Target, a DinB-like domain-containing protein from the Bacteroidota/Chlorobiota group: MPPPRDLSPDARLRHELTALLRGGQAHAGLRALDGVPEAHVNDRVDGLPYSLYDLVWHLRYAQADLLEYATSDDYASKDWPDDYWPDAPADSGDWDRERAAFLRDLDTLVTLAETADLTAELDHAPGYTVLRQLLVAADHNSHHLGQIVALRRQLGLWPPPGEGHPDGV

Starting binder, a nanobody: EVQLVESGGGVVQPGGSLRLSCVASRITLGSSSTAWYRQTPGNQRDWLATISSKGRLKYADSVKGRFTVSRDNAKNTVYLQMNSLRPEDTALYYCRDKYNDYWGQGTLVTVSS

Here is the predicted structure of the unmutated complex.
């Protein structure tokens, strides 16, 4: 359905940006995080350097880092790659905590997309804008959510079991 | 080509100690994150400990207080010091380069009376 014809250019751009952050046209989108059994979050497939937990932790951390980059006057650089990946596998409840934190910060990014001066340059990084950070977040999120779906298929965990729809939707 | 080689395994009595070594070629362990795992027949590999490039240390609860990871950058070597060994520690022990998913071939530890 096309957007309303009376949106200002600014409102139209923000509408598209928020839609992209919310998953855009990606088939699974944020559903990639639904229905992951806790018993399997640390499972590995030979040849892949990450588990499902490693990926959701990375999504949460990298998104939070982009949000800090966009909003903090005193942003401090992090050490890639060590700071961007977990040191240990998940303990009980860690998957759910990381997923919830990721989704909470995504809501904050969406609010930023709706309200910020998108083309304002960042004080700590002249030449970079709030808009750049939001686009990078959408791009980075789509990439790793795709990896999560692919890993779930390899583990036999996709699609998640539906309560009344055994064929999934 | 990258190689990780574990050594120092052997047979030890319960309560004993061993030190395992993981020597790398063609990667610098001081610039990477190294983890130790162990595996018994028919089971998945269990994570034991990690040392990051910055020296952050993490241990599984099952080995905390008994095992210590360290790194000697000059020798490009990561160590696993294993103390107060138990029969349940009998396994094939692997080191792993976390970011590139390289594994050694393993060194066998047997704890038996």
């Amino acid at each position: 359905m096309p957007p309303p014809r009376d949106l200002s250019p600014d409102a139209r751009l923000r509408h598209e940006l928020t839609a992209l952050l919310r998953g855009g046209q990606a088939h699974a989108g944020l559903r990639a995080l639904d229905g992951v059994p806790e018993a399997h979050v640390n499972d590995r497939v030979d040849g892949l350097p990450y588990s499902l937990y490693d990926l959701v932790w990375h999504l949460r951390y990298a998104q939070a880092d982009l949000l800090e980059y966009a909003t903090s006057d005193d942003y401090a650089s992090k050490d890639w790659p060590d700071d961007y990946w977990p040191d240990a596998p998940a303990d009980s409840g860690d998957w759910d905590r990381e997923r919830a934190a990721f989704l909470r910060d995504l809501d904050t990014l969406v609010t930023l997309a709706e309200t910020a001066d998108l083309t304002a340059e960042l004080d700590h990084a002249p030449g970079y804008t709030v808009l750049r950070q939001l686009l990078v977040a959408a791009d980075h999120n789509s990439h790793h959510l795709g990896q999560i779906v692919a890993l779930r298929r390899q583990l036999g965990l996709w699609p998640p079991p539906g309560e009344g729809h055994p064929d999934g939707v | 080509e990258v190689q990780l080689v574990e050594s120092g395994g052997g047979v030890v009595q319960p309560g004993g100690s061993l030190r395992l070594s993981c020597v790398a070629s063609r990667i610098t362990l001081g610039s990477s994150s190294t983890a130790w795992y162990r595996q018994t027949p028919g089971n998945q590999r269990d994570w034991l400990a990690t040392i990051s490039s910055k020296g952050r240390l993490k241990y599984a609860d099952s080995v905390k207080g008994r095992f210590t990871v360290s790194r000697d950058n000059a020798k490009n070597t990561v160590y696993l010091q294993m103390n107060s060994l138990r029969p349940e520690d009998t396994a094939l022990y692997y080191c792993r380069d976390k970011y590139n998913d390289y594994w050694g071939q393993g060194t066998l530890v047997t704890v038996s009376s």

The site is mostly loop. One part of it holds the target's R44, L48 and P49. The other runs from D79 to P89, with a short helix at P81–D83, and mixes aspartates with prolines and tryptophans. Numbering is sequential along each chain and follows no antibody scheme.

Structures and outcomes alike are computed, with each effect judged by comparing predicted interfaces. Every mutant edits one binder residue in the reference, meaning the best design so far, initially the starting nanobody.

## R96P

Problem: The binder's R96, in CDR3, hydrogen-bonds to the backbone of target P49 but sits near the like charge of target R44. Is the R96P mutant predicted to bind less well than the reference?

Solution: Yes, far less well, and no reliable pose emerges. Proline removes the charge conflict, but it cannot donate a hydrogen bond and may distort the base of CDR3.

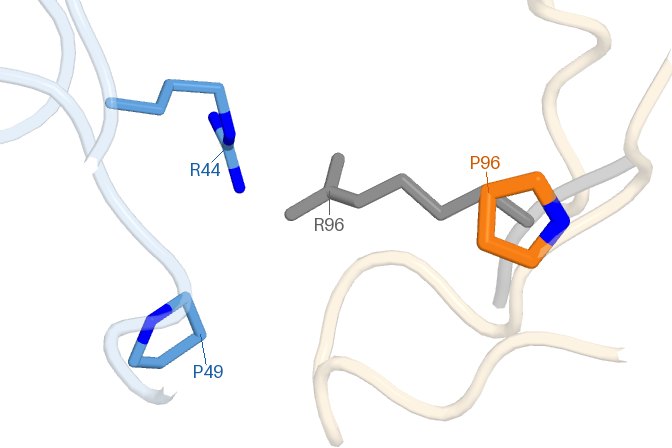
R96P near target R44 and P49, with the old side chain gray, the new one orange and target residues blue. Dashes in these pictures mark polar contacts in a single prediction; some don't hold up in repeat predictions, and the text doesn't count them.

## D101Q

Problem: The binder's D101, also in CDR3, rests against target P49. Does D101Q gain or lose predicted affinity?

Solution: It loses a great deal, and the model cannot place the binder with confidence. Glutamine is longer and neutral. The lost negative charge may matter, since target R44 lies in this part of the site.

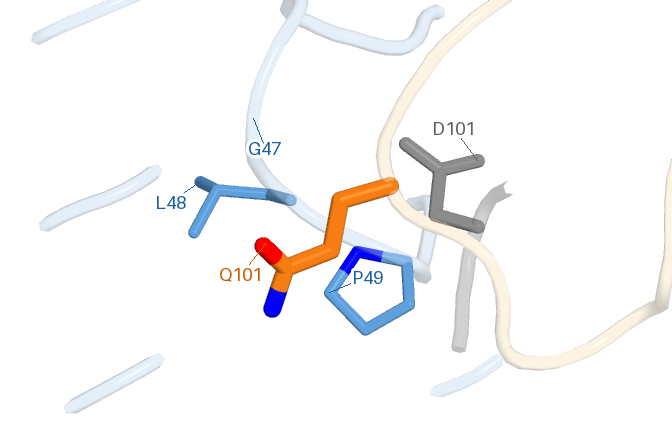
D101Q beside target G47, L48 and P49.

## K98V

Problem: In CDR3, the binder's K98 forms a salt bridge with target D87 and a hydrogen bond to the backbone of P86. Does K98V make a better or a worse binder in the model?

Solution: A much worse one, with an uncertain pose. Valine is short and nonpolar, so it probably leaves those oxygens without a partner.

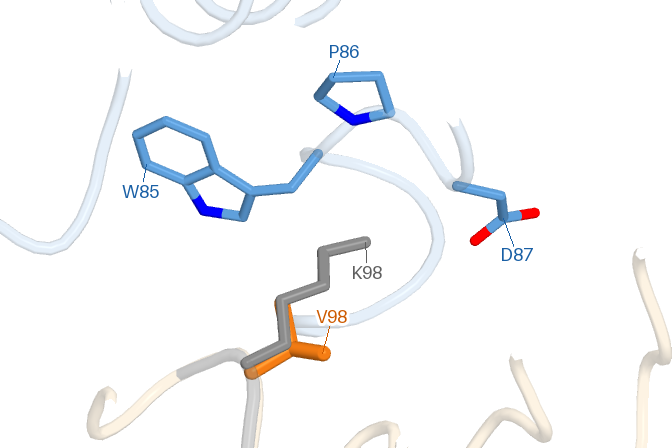
K98V with target W85, P86 and D87.

## D101V

Problem: Valine offers a nonpolar surface where the binder's D101 meets target P49. True or false: D101V would boost predicted affinity.

Solution: False; it goes down, and the docking is unreliable. Valine could suit a proline ring, but that apparently does not make up for losing the carboxylate.

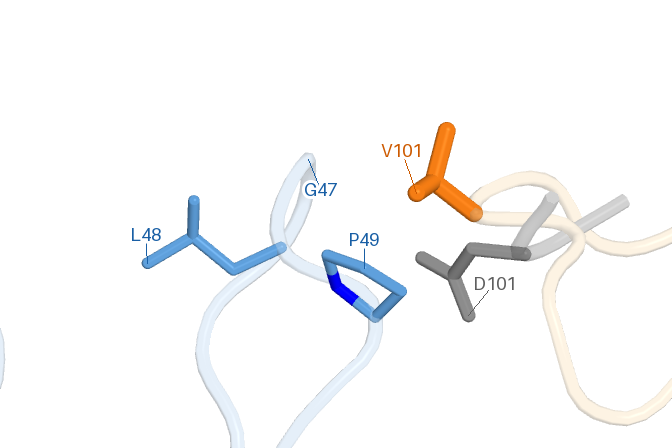
D101V next to target G47, L48 and P49.

## S53N

Problem: The binder's S53, in CDR2, hydrogen-bonds to target D82 through its backbone and its side chain. Is S53N expected to bind less well than the reference?

Solution: Yes, much less well, with no trustworthy pose. Asparagine can donate hydrogen bonds too, but its extra size may keep the loop from settling against D82.

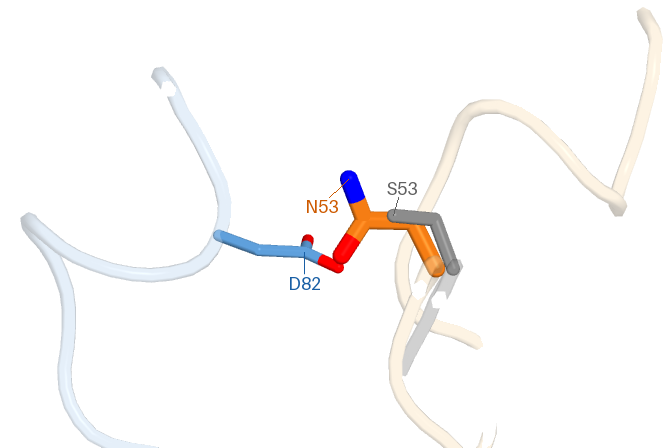
S53N near target D82, with the mutant laid onto the reference's pose.

## D101L

Problem: Leucine puts a larger hydrocarbon side chain where the binder's D101 touches target P49. Does computed affinity rise or fall with D101L?

Solution: It falls steeply, and the model finds no convincing placement. As with valine, greasiness seems a poor substitute for charge.

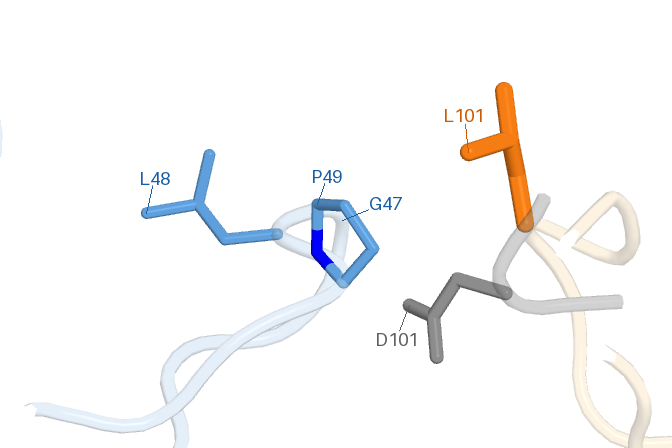
D101L by target G47, L48 and P49, with the mutant laid onto the reference's pose.

## N100S

Problem: The binder's N100 sits in CDR3 without any consistent target contact. Does N100S make the predicted binding better or worse?

Solution: Neither; it stays comparable, and the reference is kept. Serine makes no lasting contact either, which probably explains the tolerance. Elsewhere, binder T50 gains packing against target D87, while binder R56 and K98 lose their hydrogen bonds to the backbone of target D82 and P86, respectively.

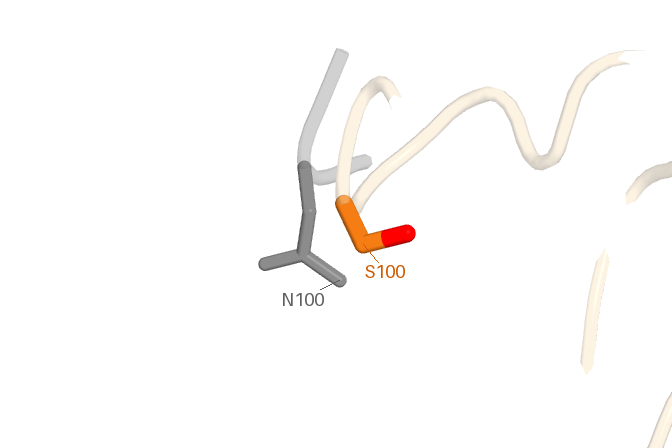
N100S, with no target residue close enough to draw.

## T50D

Problem: The binder's T50, in CDR2, hydrogen-bonds to the backbone of target D87. True or false: T50D would raise modelled affinity.

Solution: False; it drops sharply, and the pose becomes uncertain. The edit removes a hydroxyl and brings a negative charge toward an aspartate, and either change could be costly.

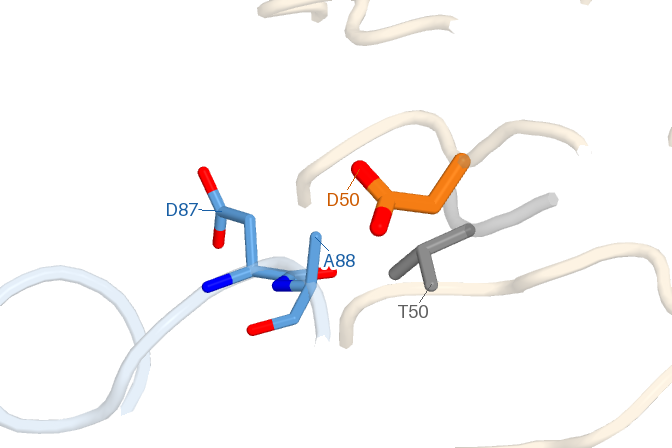
T50D with target D87 and A88.

## D101N

Problem: Asparagine nearly matches the shape of the binder's D101, which lies against target P49, but carries no charge. Is D101N predicted to bind less well than the reference?

Solution: Yes, by a wide margin, and no dependable pose is found. With shape almost unchanged, this is the clearest sign yet that the charge itself matters.

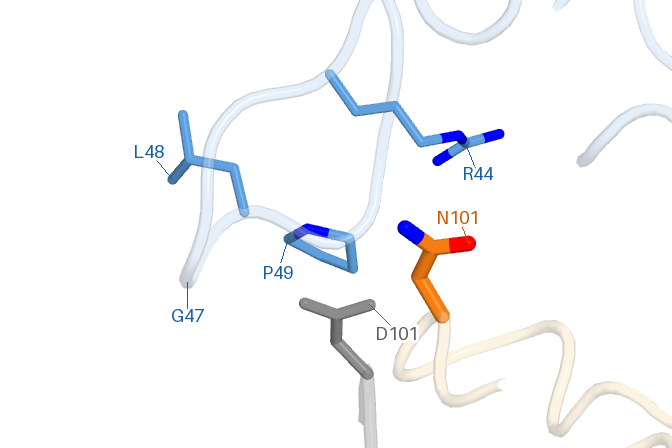
D101N among target R44, G47, L48 and P49.

## S33N

Problem: The binder's S33, in CDR1, only grazes target D82. Does S33N gain or lose affinity in the prediction?

Solution: It loses affinity. Yet the asparagine hydrogen-bonds to target D87, and binder T50 gains packing on that same residue. These contacts do not explain the loss, though they show that an added hydrogen bond guarantees nothing.

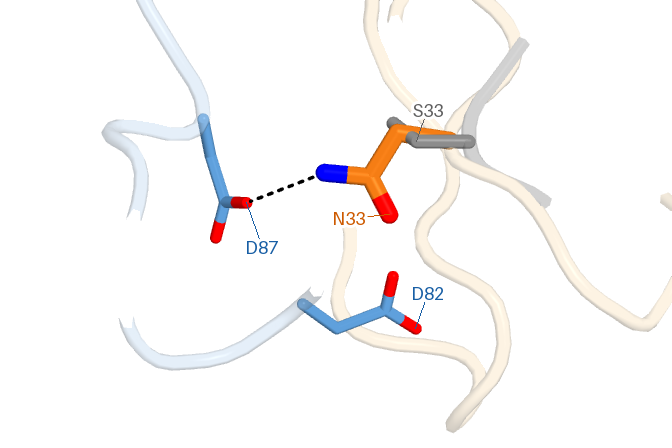
S33N with target D82 and D87.

## T50G

Problem: Glycine removes the side chain of the binder's T50, which bonds to the backbone of target D87. Does T50G give a better or a worse binder, as modelled?

Solution: A far worse one, which the model cannot dock reliably. No charge is added this time, so the two mutants at position 50 together suggest that threonine's hydroxyl or shape is valuable in itself.

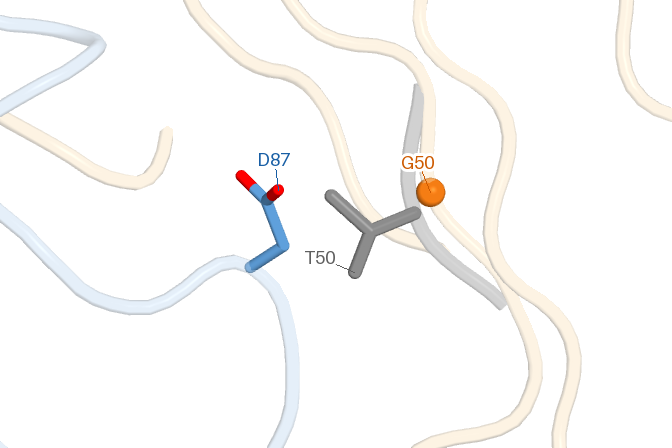
T50G near target D87.

## Y99F

Problem: The binder's Y99, in CDR3, packs against target P81, D82 and W85, and hydrogen-bonds to the backbone and side chain of D82. True or false: Y99F would boost predicted affinity.

Solution: True, it goes up, and this mutant becomes the reference. Phenylalanine keeps the packing on P81, D82 and W85 while giving up the hydrogen bonds. The ring seems to be what counts on this proline and tryptophan surface. The hydroxyl may have cost more to pull out of water than its bonds repaid.

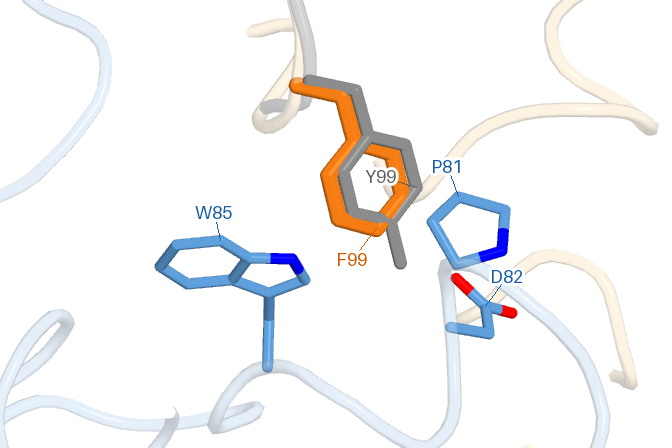
Y99F against target P81, D82 and W85.

## S33A

Problem: In the reference, now carrying Y99F, binder S33 still just brushes target D82. Is S33A expected to bind less well?

Solution: Yes, less well. Alanine makes the same faint contact, so the contacts offer no explanation. Since asparagine also falls short, the position may need a side chain that is both small and polar.

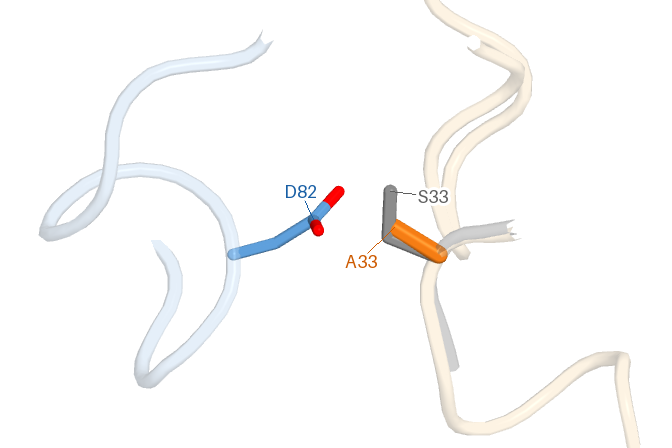
S33A beside target D82.

## K98F

Problem: Phenylalanine replaces the binder's K98, the partner of target D87 and the P86 backbone. Does K98F gain or lose computed affinity?

Solution: It loses heavily, leaving no credible pose. Target W85 is close by, but a ring apparently cannot stand in for lysine's charge and hydrogen bonding.

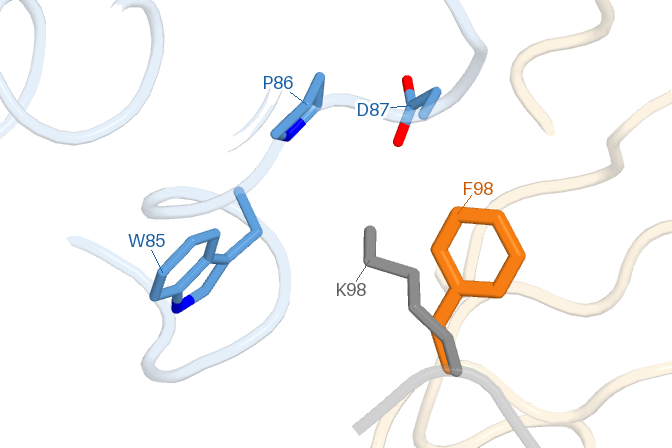
K98F with target W85, P86 and D87.

## D101Y

Problem: Tyrosine brings a broad ring to the spot where the binder's D101 meets target P49. Does D101Y turn this into a better or a worse predicted binder?

Solution: A worse one. The tyrosine packs on target G47 and P49, and binder Y102 also comes to rest on G47. The wider contact evidently does not repay the missing charge, a loss shared by every replacement tried here.

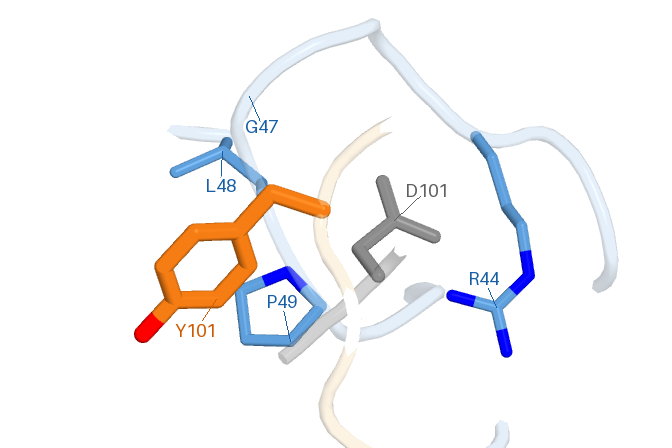
D101Y among target R44, G47, L48 and P49.

## S52Y

Problem: The binder's S52, in CDR2, hydrogen-bonds to target D82. True or false: S52Y would improve modelled affinity.

Solution: False; it falls a long way, and the placement is unreliable. Tyrosine is probably too bulky to fit where CDR2 approaches D82.

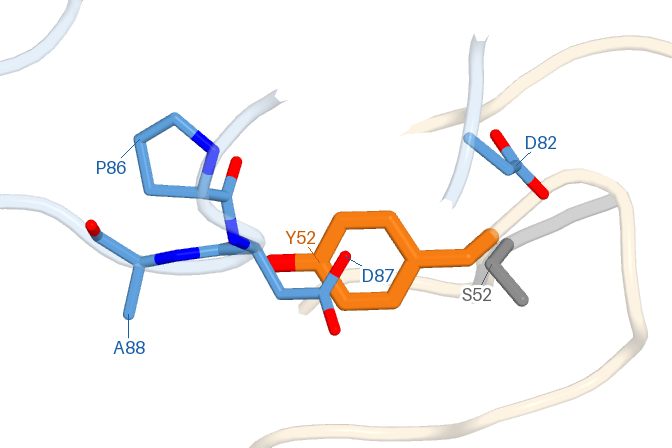
S52Y near target D82, P86, D87 and A88, with the mutant laid onto the reference's pose.

## K98W

Problem: Tryptophan offers a large ring and a hydrogen-bond donor in place of the binder's K98, which engages target P86 and D87. Is K98W predicted to bind less well than the reference?

Solution: Yes, far less well, again without a settled pose. Valine, phenylalanine and tryptophan differ widely in size but are all neutral, which points to the positive charge as the missing feature.

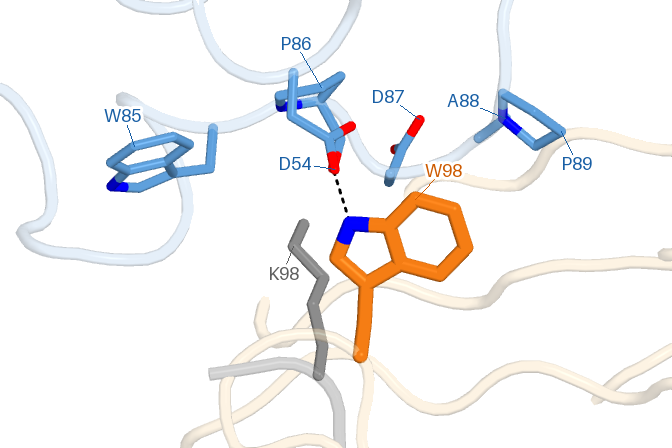
K98W with target D54 and the W85–P89 stretch.

## S52T

Problem: Threonine adds a methyl group to the binder's S52, which hydrogen-bonds to target D82. Does S52T gain or lose predicted affinity?

Solution: It gains a great deal and becomes the reference. T52 packs against D82 in place of the hydrogen bond, and binder R56 gains a salt bridge with target D79. A small branched side chain may fill space that tyrosine overfills, seating CDR2 better along the acidic stretch.

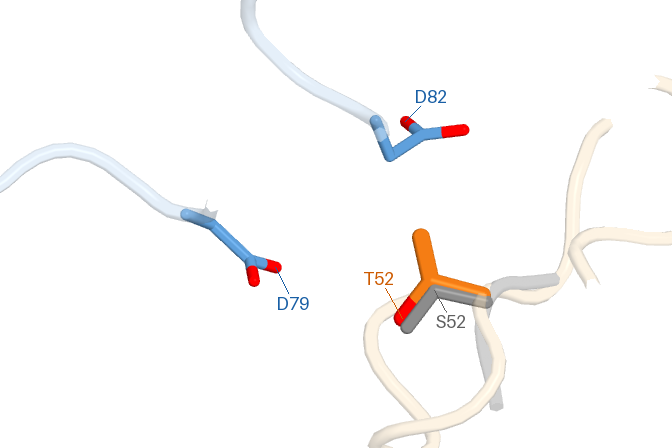
S52T near target D79 and D82, with the previous binder laid onto the new pose.

## What the target wants

The best design carries S52T + Y99F. It is predicted to bind far better than the start, and its interface is modelled with confidence.

Final binder: EVQLVESGGGVVQPGGSLRLSCVASRITLGSSSTAWYRQTPGNQRDWLATITSKGRLKYADSVKGRFTVSRDNAKNTVYLQMNSLRPEDTALYYCRDKFNDYWGQGTLVTVSS

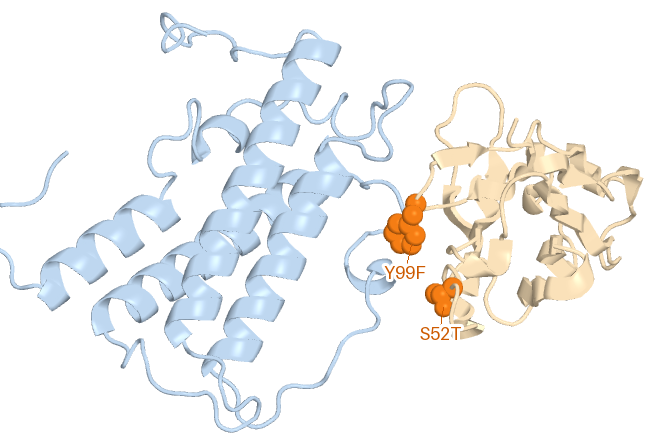
The final complex, with the target pale blue, the binder pale orange and the changed side chains as orange spheres.

Above all, the predictions favor matched charges. In the final model, binder K98 forms salt bridges with target D82 and D87, packs on W85 and hydrogen-bonds to the backbone of D82 and W85. Binder K54, R56 and K58, though never edited, add salt bridges across target D79, D82, D83 and D87. At the other part of the site, binder D101 packs on P49 and now pairs with target R44, which fits the poor showing of its neutral replacements.

Around those charges, the predictions favor a close fit. Binder position 99 does best with phenylalanine against target P81, D82 and W85, and position 52 with threonine against D82. The small hydroxyl side chains of binder S33 and T50 end up bonding to target D82 and D87, respectively. The binder's framework contributes too, with Y37 bonding to the backbone of target D87 and W47 packing on D87 and A88. Binder position 100 tolerates serine.

The models argue against neutral residues at binder positions 98 and 101, proline at 96, aspartate or glycine at 50, a large ring at 52, asparagine at 53, and asparagine or alanine at 33. What they reward is keeping the charge pairs and refining the packing around target D82 with very small edits.